Interface mutations in a minibinder against a Streptomyces EssD-like protein

The binder covers a largely hydrophobic patch of β-sheet, the edge of the N-terminal strand and neighboring loops on its target, a type VII secretion system EssD-like domain-containing protein from Streptomyces. It is a 71-residue minibinder that meets this surface with strands and a helix. All structures are predicted, and every effect reflects a model's assessment of the interface rather than a measurement.

Target sequence: MATGAFATLTKADYTPPPRPGLKFGLPGLNSLPAGDRARGHLIGFSMGGSNTDTRNFVPMYQRANQTMFDHAEKVILGSITEGGNQFIQVTPVYGNRQSPIPTKVEFLSFGTKTVRCEFDNTATATYRCW

Starting binder, the initial parent sequence: RTIMQFDDDDDEFLRFILRGDTVSIIRIIRRRDGRIEIEVTERTIDEAIRIVERFSRYFARGRGRRRRRRR

Predicted structure:
Amino acid sequence: MATGAFATLTKADYTPPPRPGLKFGLPGLNSLPAGDRARGHLIGFSMGGSNTDTRNFVPMYQRANQTMFDHAEKVILGSITEGGNQFIQVTPVYGNRQSPIPTKVEFLSFGTKTVRCEFDNTATATYRCW
Amino acid sequence: RTIMQFDDDDDEFLRFILRGDTVSIIRIIRRRDGRIEIEVTERTIDEAIRIVERFSRYFARGRGRRRRRRR
């Protein structure tokens, strides 16, 4: 089970679309509702994150994955594409150590910009940033 | 490249906590006898970023300790 990832990022790390397809198995993914499941990157593809190392992935509701992109990853991408320097740390939180599905993902970034958010891994995709 | 990725088989992990302009770097080491050792250092944001860059390069050869140690 992935336990976290961190990185330092600059403009050179920005990776534009399109993203290559993901072709690996991820324990717990198929227990999520069909049509709302995602292989959630910890370090996103657009930030240079691995598409092949399973330690960079957790099973996520697709809506939660999208919410993390919209409210945290976009901010980091804006910073580095404008020449900023960002540290990011993305930490899955597991309520049950036997479940491979995190209950939330903690997102911390500092440097040029500060982002601090928690993204609930639920179908409702609730979240908070502060 | 300075990306680090961990799973539950790793015996060493870093966690970063931001408090104002200070970053607490928590190094967590799982020993073979099951003990958990915790080291905490305080750094500025700029120092923390430099540490991540150094740590990432140091672990590039041993990243994912089970996947790369035997090359």

Design 1, p.Phe16Leu, underperforms the parent sequence in silico. Phe16, on the binder's second strand, lies against target Phe6, Phe87 and Gln89. Leucine keeps Phe87 and the backbone hydrogen bond to Gln89 and reaches target Phe110, but gives up packing with Phe6 and Gln89. The larger ring probably fills this aromatic site better.

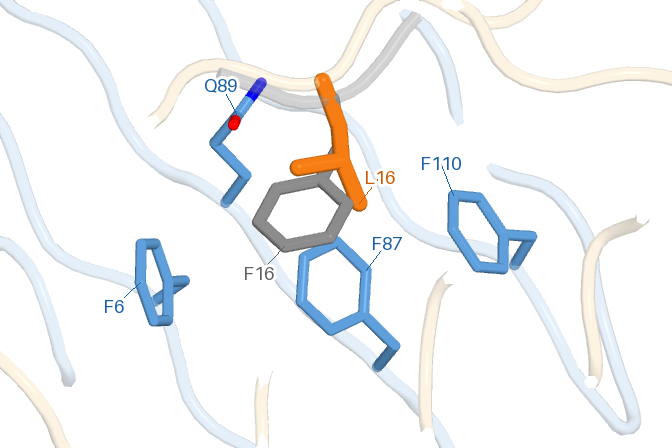
Binder p.Phe16Leu, with the old side chain in gray, the new one in orange and target Phe6, Phe87, Gln89 and Phe110 in blue. The close-ups each come from a single predicted structure, whose polar contacts are dashed; some don't hold up in repeat predictions, and the text doesn't count them.

Design 2, p.Met4Leu + p.Leu18Ile, is predicted to weaken binding. Residue 4, on the binder's first strand, still pairs its backbone with target Phe6, and residue 18, on the second, still touches target Leu108 and Phe110. The preserved contacts do not explain the loss or show which mutation causes it.

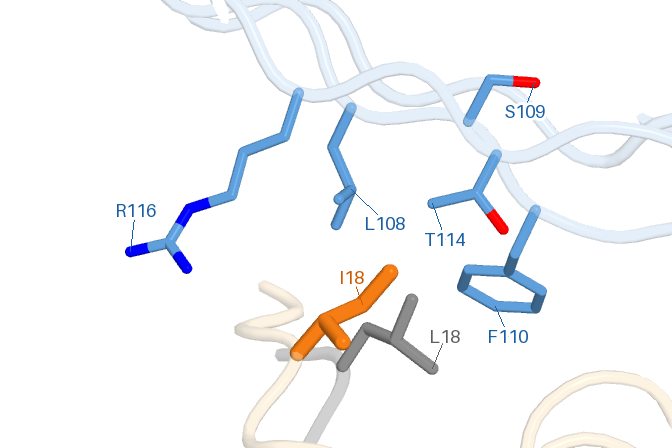
Binder p.Leu18Ile with target Leu108, Phe110, Thr114 and Arg116.

In design 3, p.Asp7Tyr is computed to be neutral. This first-strand residue trades target Arg55 for Thr3, and the pose shifts, separating binder Arg1 from target Asp13 and binder Ile3 from target Ala7. Gains and losses may offset one another. Neutral mutations, like damaging ones, are not carried forward.

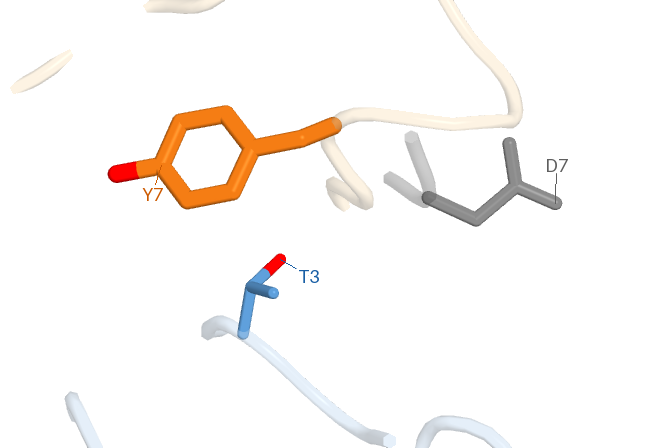
Binder p.Asp7Tyr near target Thr3, with the old binder laid onto the new pose.

Design 4, p.Met4Trp + p.Asp8Val, is predicted to destabilize the complex severely. In the parent sequence, Met4 pairs with target Phe6 and the loop residue Asp8 hydrogen-bonds to target Met1. The variant cannot be placed reliably. A bulky indole or the loss of a polar loop residue could disturb the strand pairing, but the two effects are not separated.

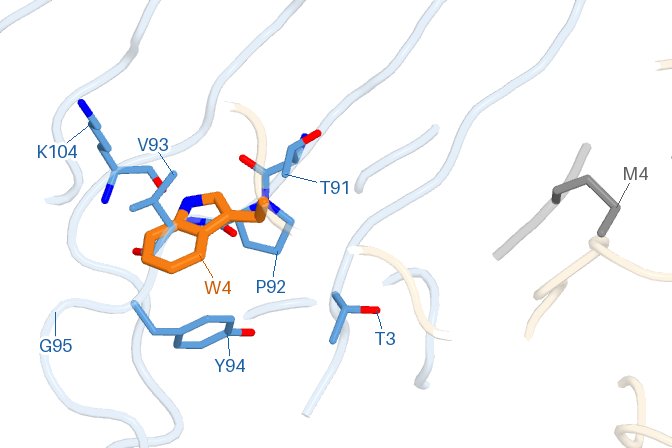
Binder p.Met4Trp laid onto the earlier pose, near target Thr3, Thr91, Val93, Tyr94 and Lys104.

Design 5, p.Asp8His + p.Leu18Tyr, is computed to be strongly unfavorable. His8 preserves the contacts with target Met1, whereas Tyr18 keeps target Leu108 but leaves Phe110 for Thr114 and Arg116. This suggests that tyrosine fits poorly where leucine sits, although histidine may also contribute.

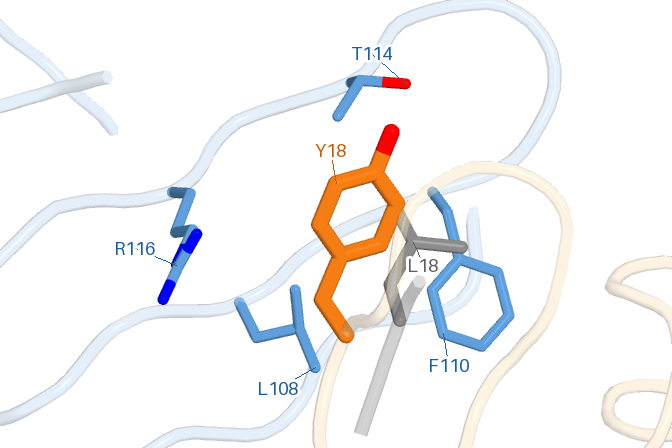
Binder p.Leu18Tyr with target Leu108, Phe110, Thr114 and Arg116.

For design 6, p.Phe16Pro is predicted to be highly damaging, and no dependable pose emerges. Proline removes the aromatic ring that meets target Phe6, Phe87 and Gln89. It also lacks an amide hydrogen and constrains the backbone, so it probably distorts the binder's second strand.

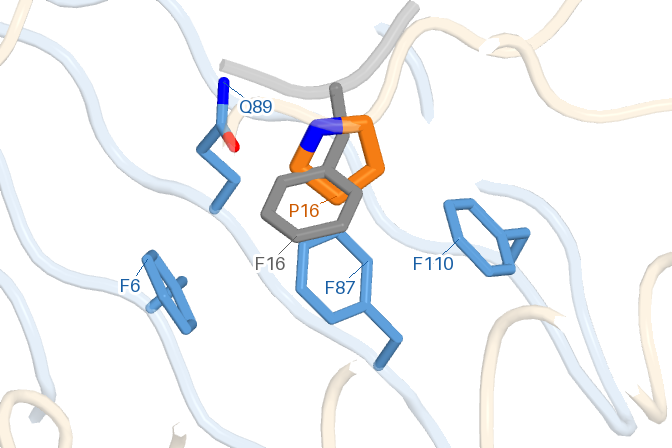
Binder p.Phe16Pro with target Phe6, Phe87, Gln89 and Phe110.

Design 7, p.Asp8Asn + p.Arg67Ser, is predicted to be tolerated. Asn8 loses packing with target Met1 but retains the hydrogen bonds, suggesting that the negative charge is dispensable. Residue 67, in the binder's tail, has no persistent target contact in either form.

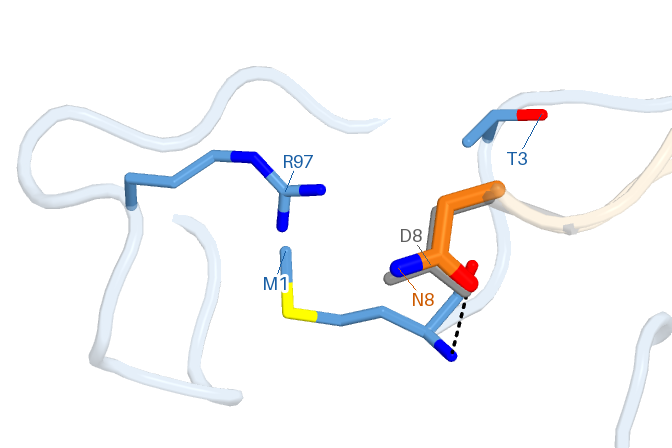
Binder p.Asp8Asn with target Met1, Thr3 and Arg97.

Design 8, p.Glu39Thr, performs about as well as the parent sequence in silico. Neither side chain at this fourth-strand position steadily engages the target. The salt bridge between binder Arg1 and target Asp13 again disappears without evident cost.

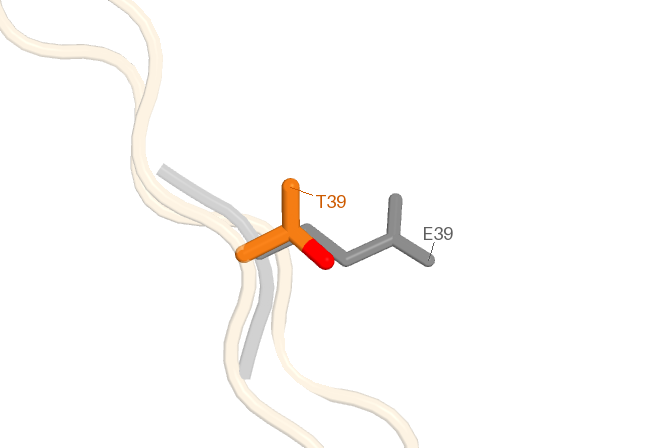
Binder p.Glu39Thr, with no target residue close enough to draw.

In design 9, p.Arg1Leu leaves predicted binding essentially unchanged. The binder's N-terminal residue exchanges its salt bridge to target Asp13 for packing that extends from Asp13 to Thr8 and Leu9. An exposed ion pair competes with water, which may be why it is easily replaced.

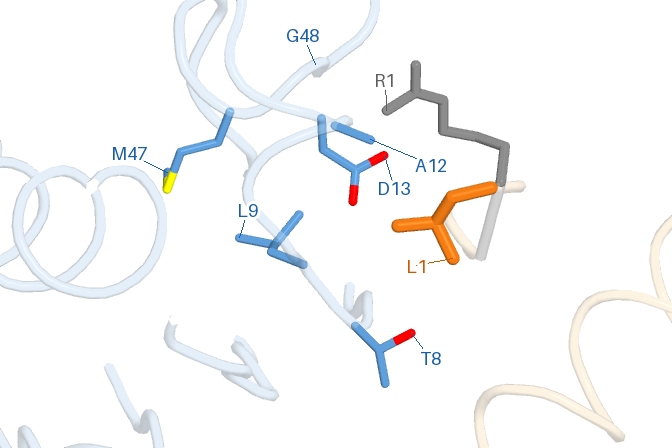
Binder p.Arg1Leu with target residues including Thr8, Leu9 and Asp13.

Design 10, p.Ile3Met + p.Leu18Tyr, underperforms by a wide margin in silico. The original Ile3 touches target Ala7 and Ile43, and Leu18 touches target Leu108 and Phe110, but the variant's placement is too uncertain for comparison. Tyr18 is suspect because it also appears in design 5, though neither design isolates it.

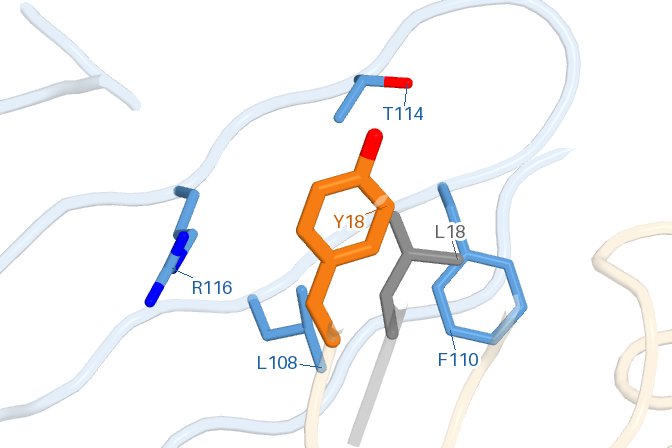
Binder p.Leu18Tyr beside target Leu108, Phe110, Thr114 and Arg116.

Design 11, p.Ile49Met, is predicted to strengthen binding. Ile49, on the binder's helix, only grazes target Thr8, Phe87 and Phe110, while methionine settles against Asn85, Gln86, Phe87 and Phe110. Its longer, flexible side chain appears to span a gap that isoleucine leaves open. This design becomes the parent sequence.

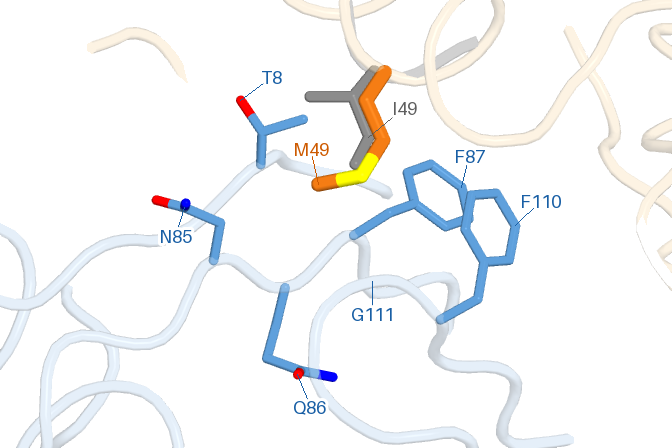
Binder p.Ile49Met with target Thr8, Asn85, Gln86, Phe87 and Phe110.

In design 12, p.Val52Ala is computed to be unfavorable. One helical turn from Met49, Val52 contacts target Phe6, Thr8 and Phe87, of which alanine retains only Phe87. The pose shifts, binder Ile3 loses target Ala7 and Ile43, and binder Met4 loses its backbone pairing with target Phe6. Valine's bulk may help seat both helix and strand.

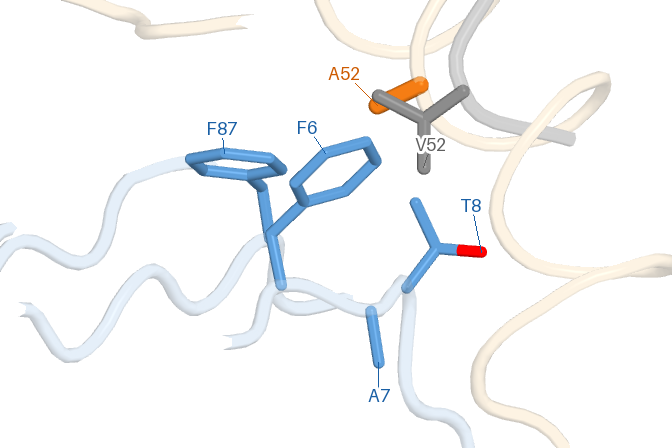
Binder p.Val52Ala with target Phe6, Ala7, Thr8 and Phe87.

Design 13, p.Ile45Gln, outperforms the parent sequence in silico. Both side chains at this helix position rest against target Phe110, and binder Gln5 loses contact with target Asn56, so the contacts do not account for the gain. Glutamine may suit a partly exposed site, with its methylenes against the ring and its amide in water. The mutation joins Met49 in the parent sequence.

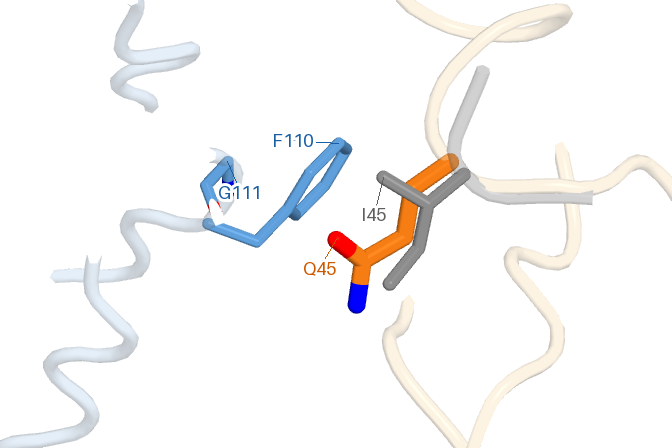
Binder p.Ile45Gln with target Phe110 and Gly111.

Design 14, p.Arg68Asp, is computed to be neutral. This tail position makes no lasting target contact before or after, which probably explains its indifference to charge reversal.

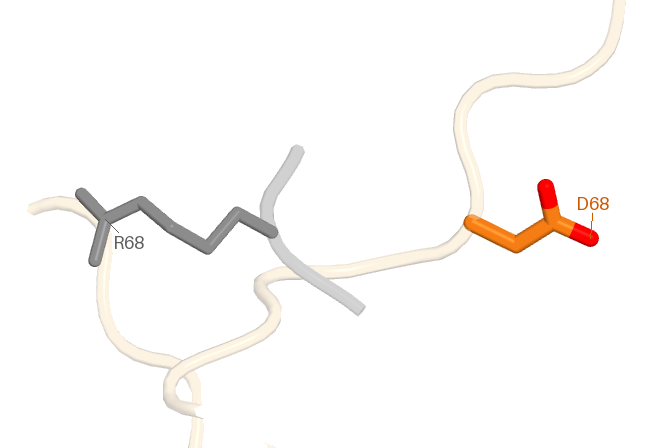
Binder p.Arg68Asp, with the old binder laid onto the new pose and no target residue close enough to draw.

In design 15, p.Ile3Ala is predicted to be tolerated. Isoleucine contacts target Ala7, Ile43 and Gly48, whereas alanine merely brushes target Phe6 and Ala7. Binder Gln5 also trades target Asp53 for Asn56. Side-chain bulk at position 3 seems to matter little.

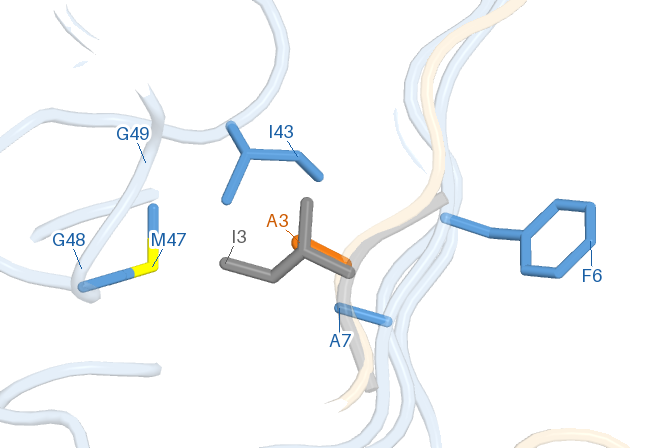
Binder p.Ile3Ala with target Phe6, Ala7, Ile43 and Gly48.

Design 16, p.Arg1Gly + p.Gln5Leu, is predicted to stabilize the complex. Gly1 keeps a backbone hydrogen bond to target Asp13. On the first strand, Leu5 loses glutamine's hydrogen bond to target Asp53, but still touches Asp53 and Arg55, keeps the backbone bond to Arg55 and adds Asn56. Binder Thr2 switches from side-chain to backbone hydrogen bonds with target Thr8, and binder Asp7 gains a backbone bond to target Thr3. Broader packing and better strand pairing could underlie the gain, although neither mutation can be credited alone. Both enter the parent sequence.

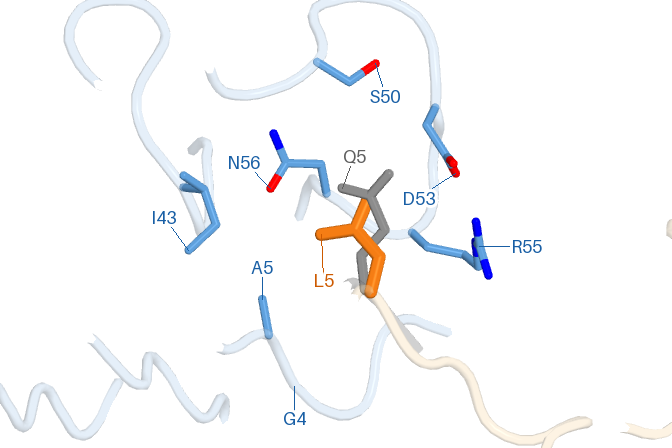
Binder p.Gln5Leu with target Ala5, Ile43, Asp53, Arg55 and Asn56.

Design 17, p.Thr2Val, roughly matches the parent sequence in silico. The hydrogen bonds to target Thr8 use the binder's backbone and all persist. Valine is β-branched like threonine and presumably supports the strand equally well.

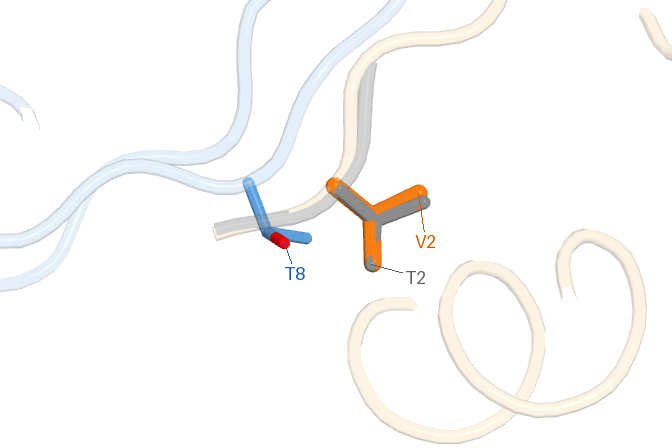
Binder p.Thr2Val with target Thr8.

In design 18, p.Ala48Lys is predicted to weaken binding greatly. This helix residue still touches target Phe110, but its neighbors rearrange. Binder Gln45 loses Phe110 while Val52 gains it, binder Met49 moves from target Thr8 toward Asn85 and Gly111, and binder Phe16 loses packing with target Gln89. A long, charged side chain probably crowds a hydrophobic site that fits a methyl group.

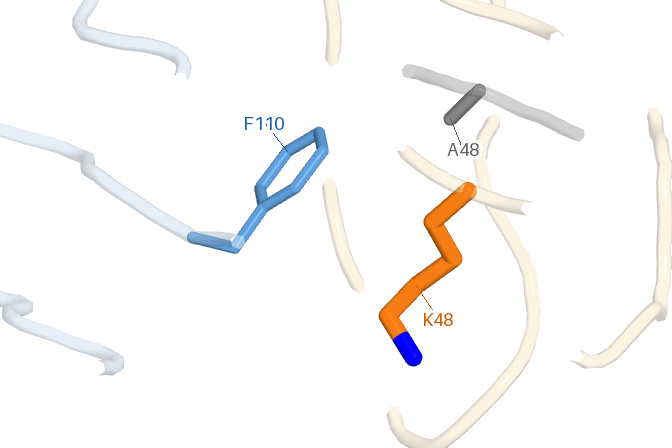
Binder p.Ala48Lys near target Phe110, with the old binder laid onto the new pose.

The best design overall is design 16, which carries p.Arg1Gly + p.Gln5Leu + p.Ile45Gln + p.Ile49Met. It far outperforms the starting binder in silico, and its interface is predicted with confidence.

Final sequence: GTIMLFDDDDDEFLRFILRGDTVSIIRIIRRRDGRIEIEVTERTQDEAMRIVERFSRYFARGRGRRRRRRR

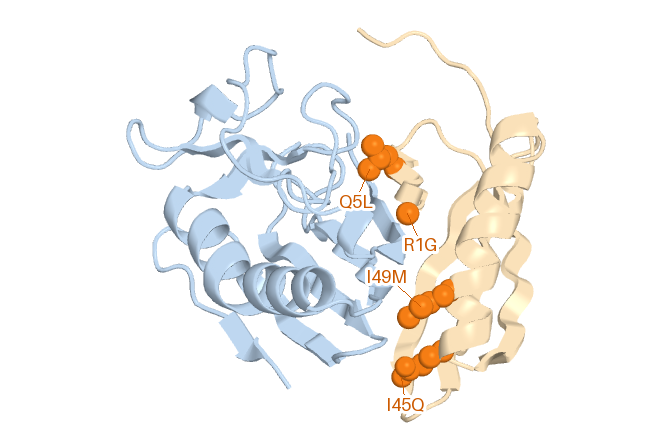
The final complex, with the target in pale blue, the binder in pale orange and side chains that differ from the start as orange spheres.

The predictions favor a binder that pairs its first strand and the following loop with the target backbone between Met1 and Thr8, and covers target Phe6, Phe87, Leu108 and Phe110 with closely fitting side chains. On the binder's sheet, this means an aromatic ring at position 16 and probably leucine at 18, flanked by the untested hydrophobic residues Phe6, Leu14 and Val23. On its helix, it means glutamine at 45, a small residue at 48, methionine's reach at 49 and valine's bulk at 52. Leucine at 5, facing target Asp53, Arg55 and Asn56, is favored in combination with glycine at 1.

Binder positions 1, 2, 3, 7, 8, 39, 67 and 68 each accept at least one substitution with little computed effect. The predictions argue against leucine or proline at 16, lysine at 48 and alanine at 52. Tyrosine or isoleucine at 18 and tryptophan or leucine at 4 also look best avoided, although that evidence comes only from paired mutations.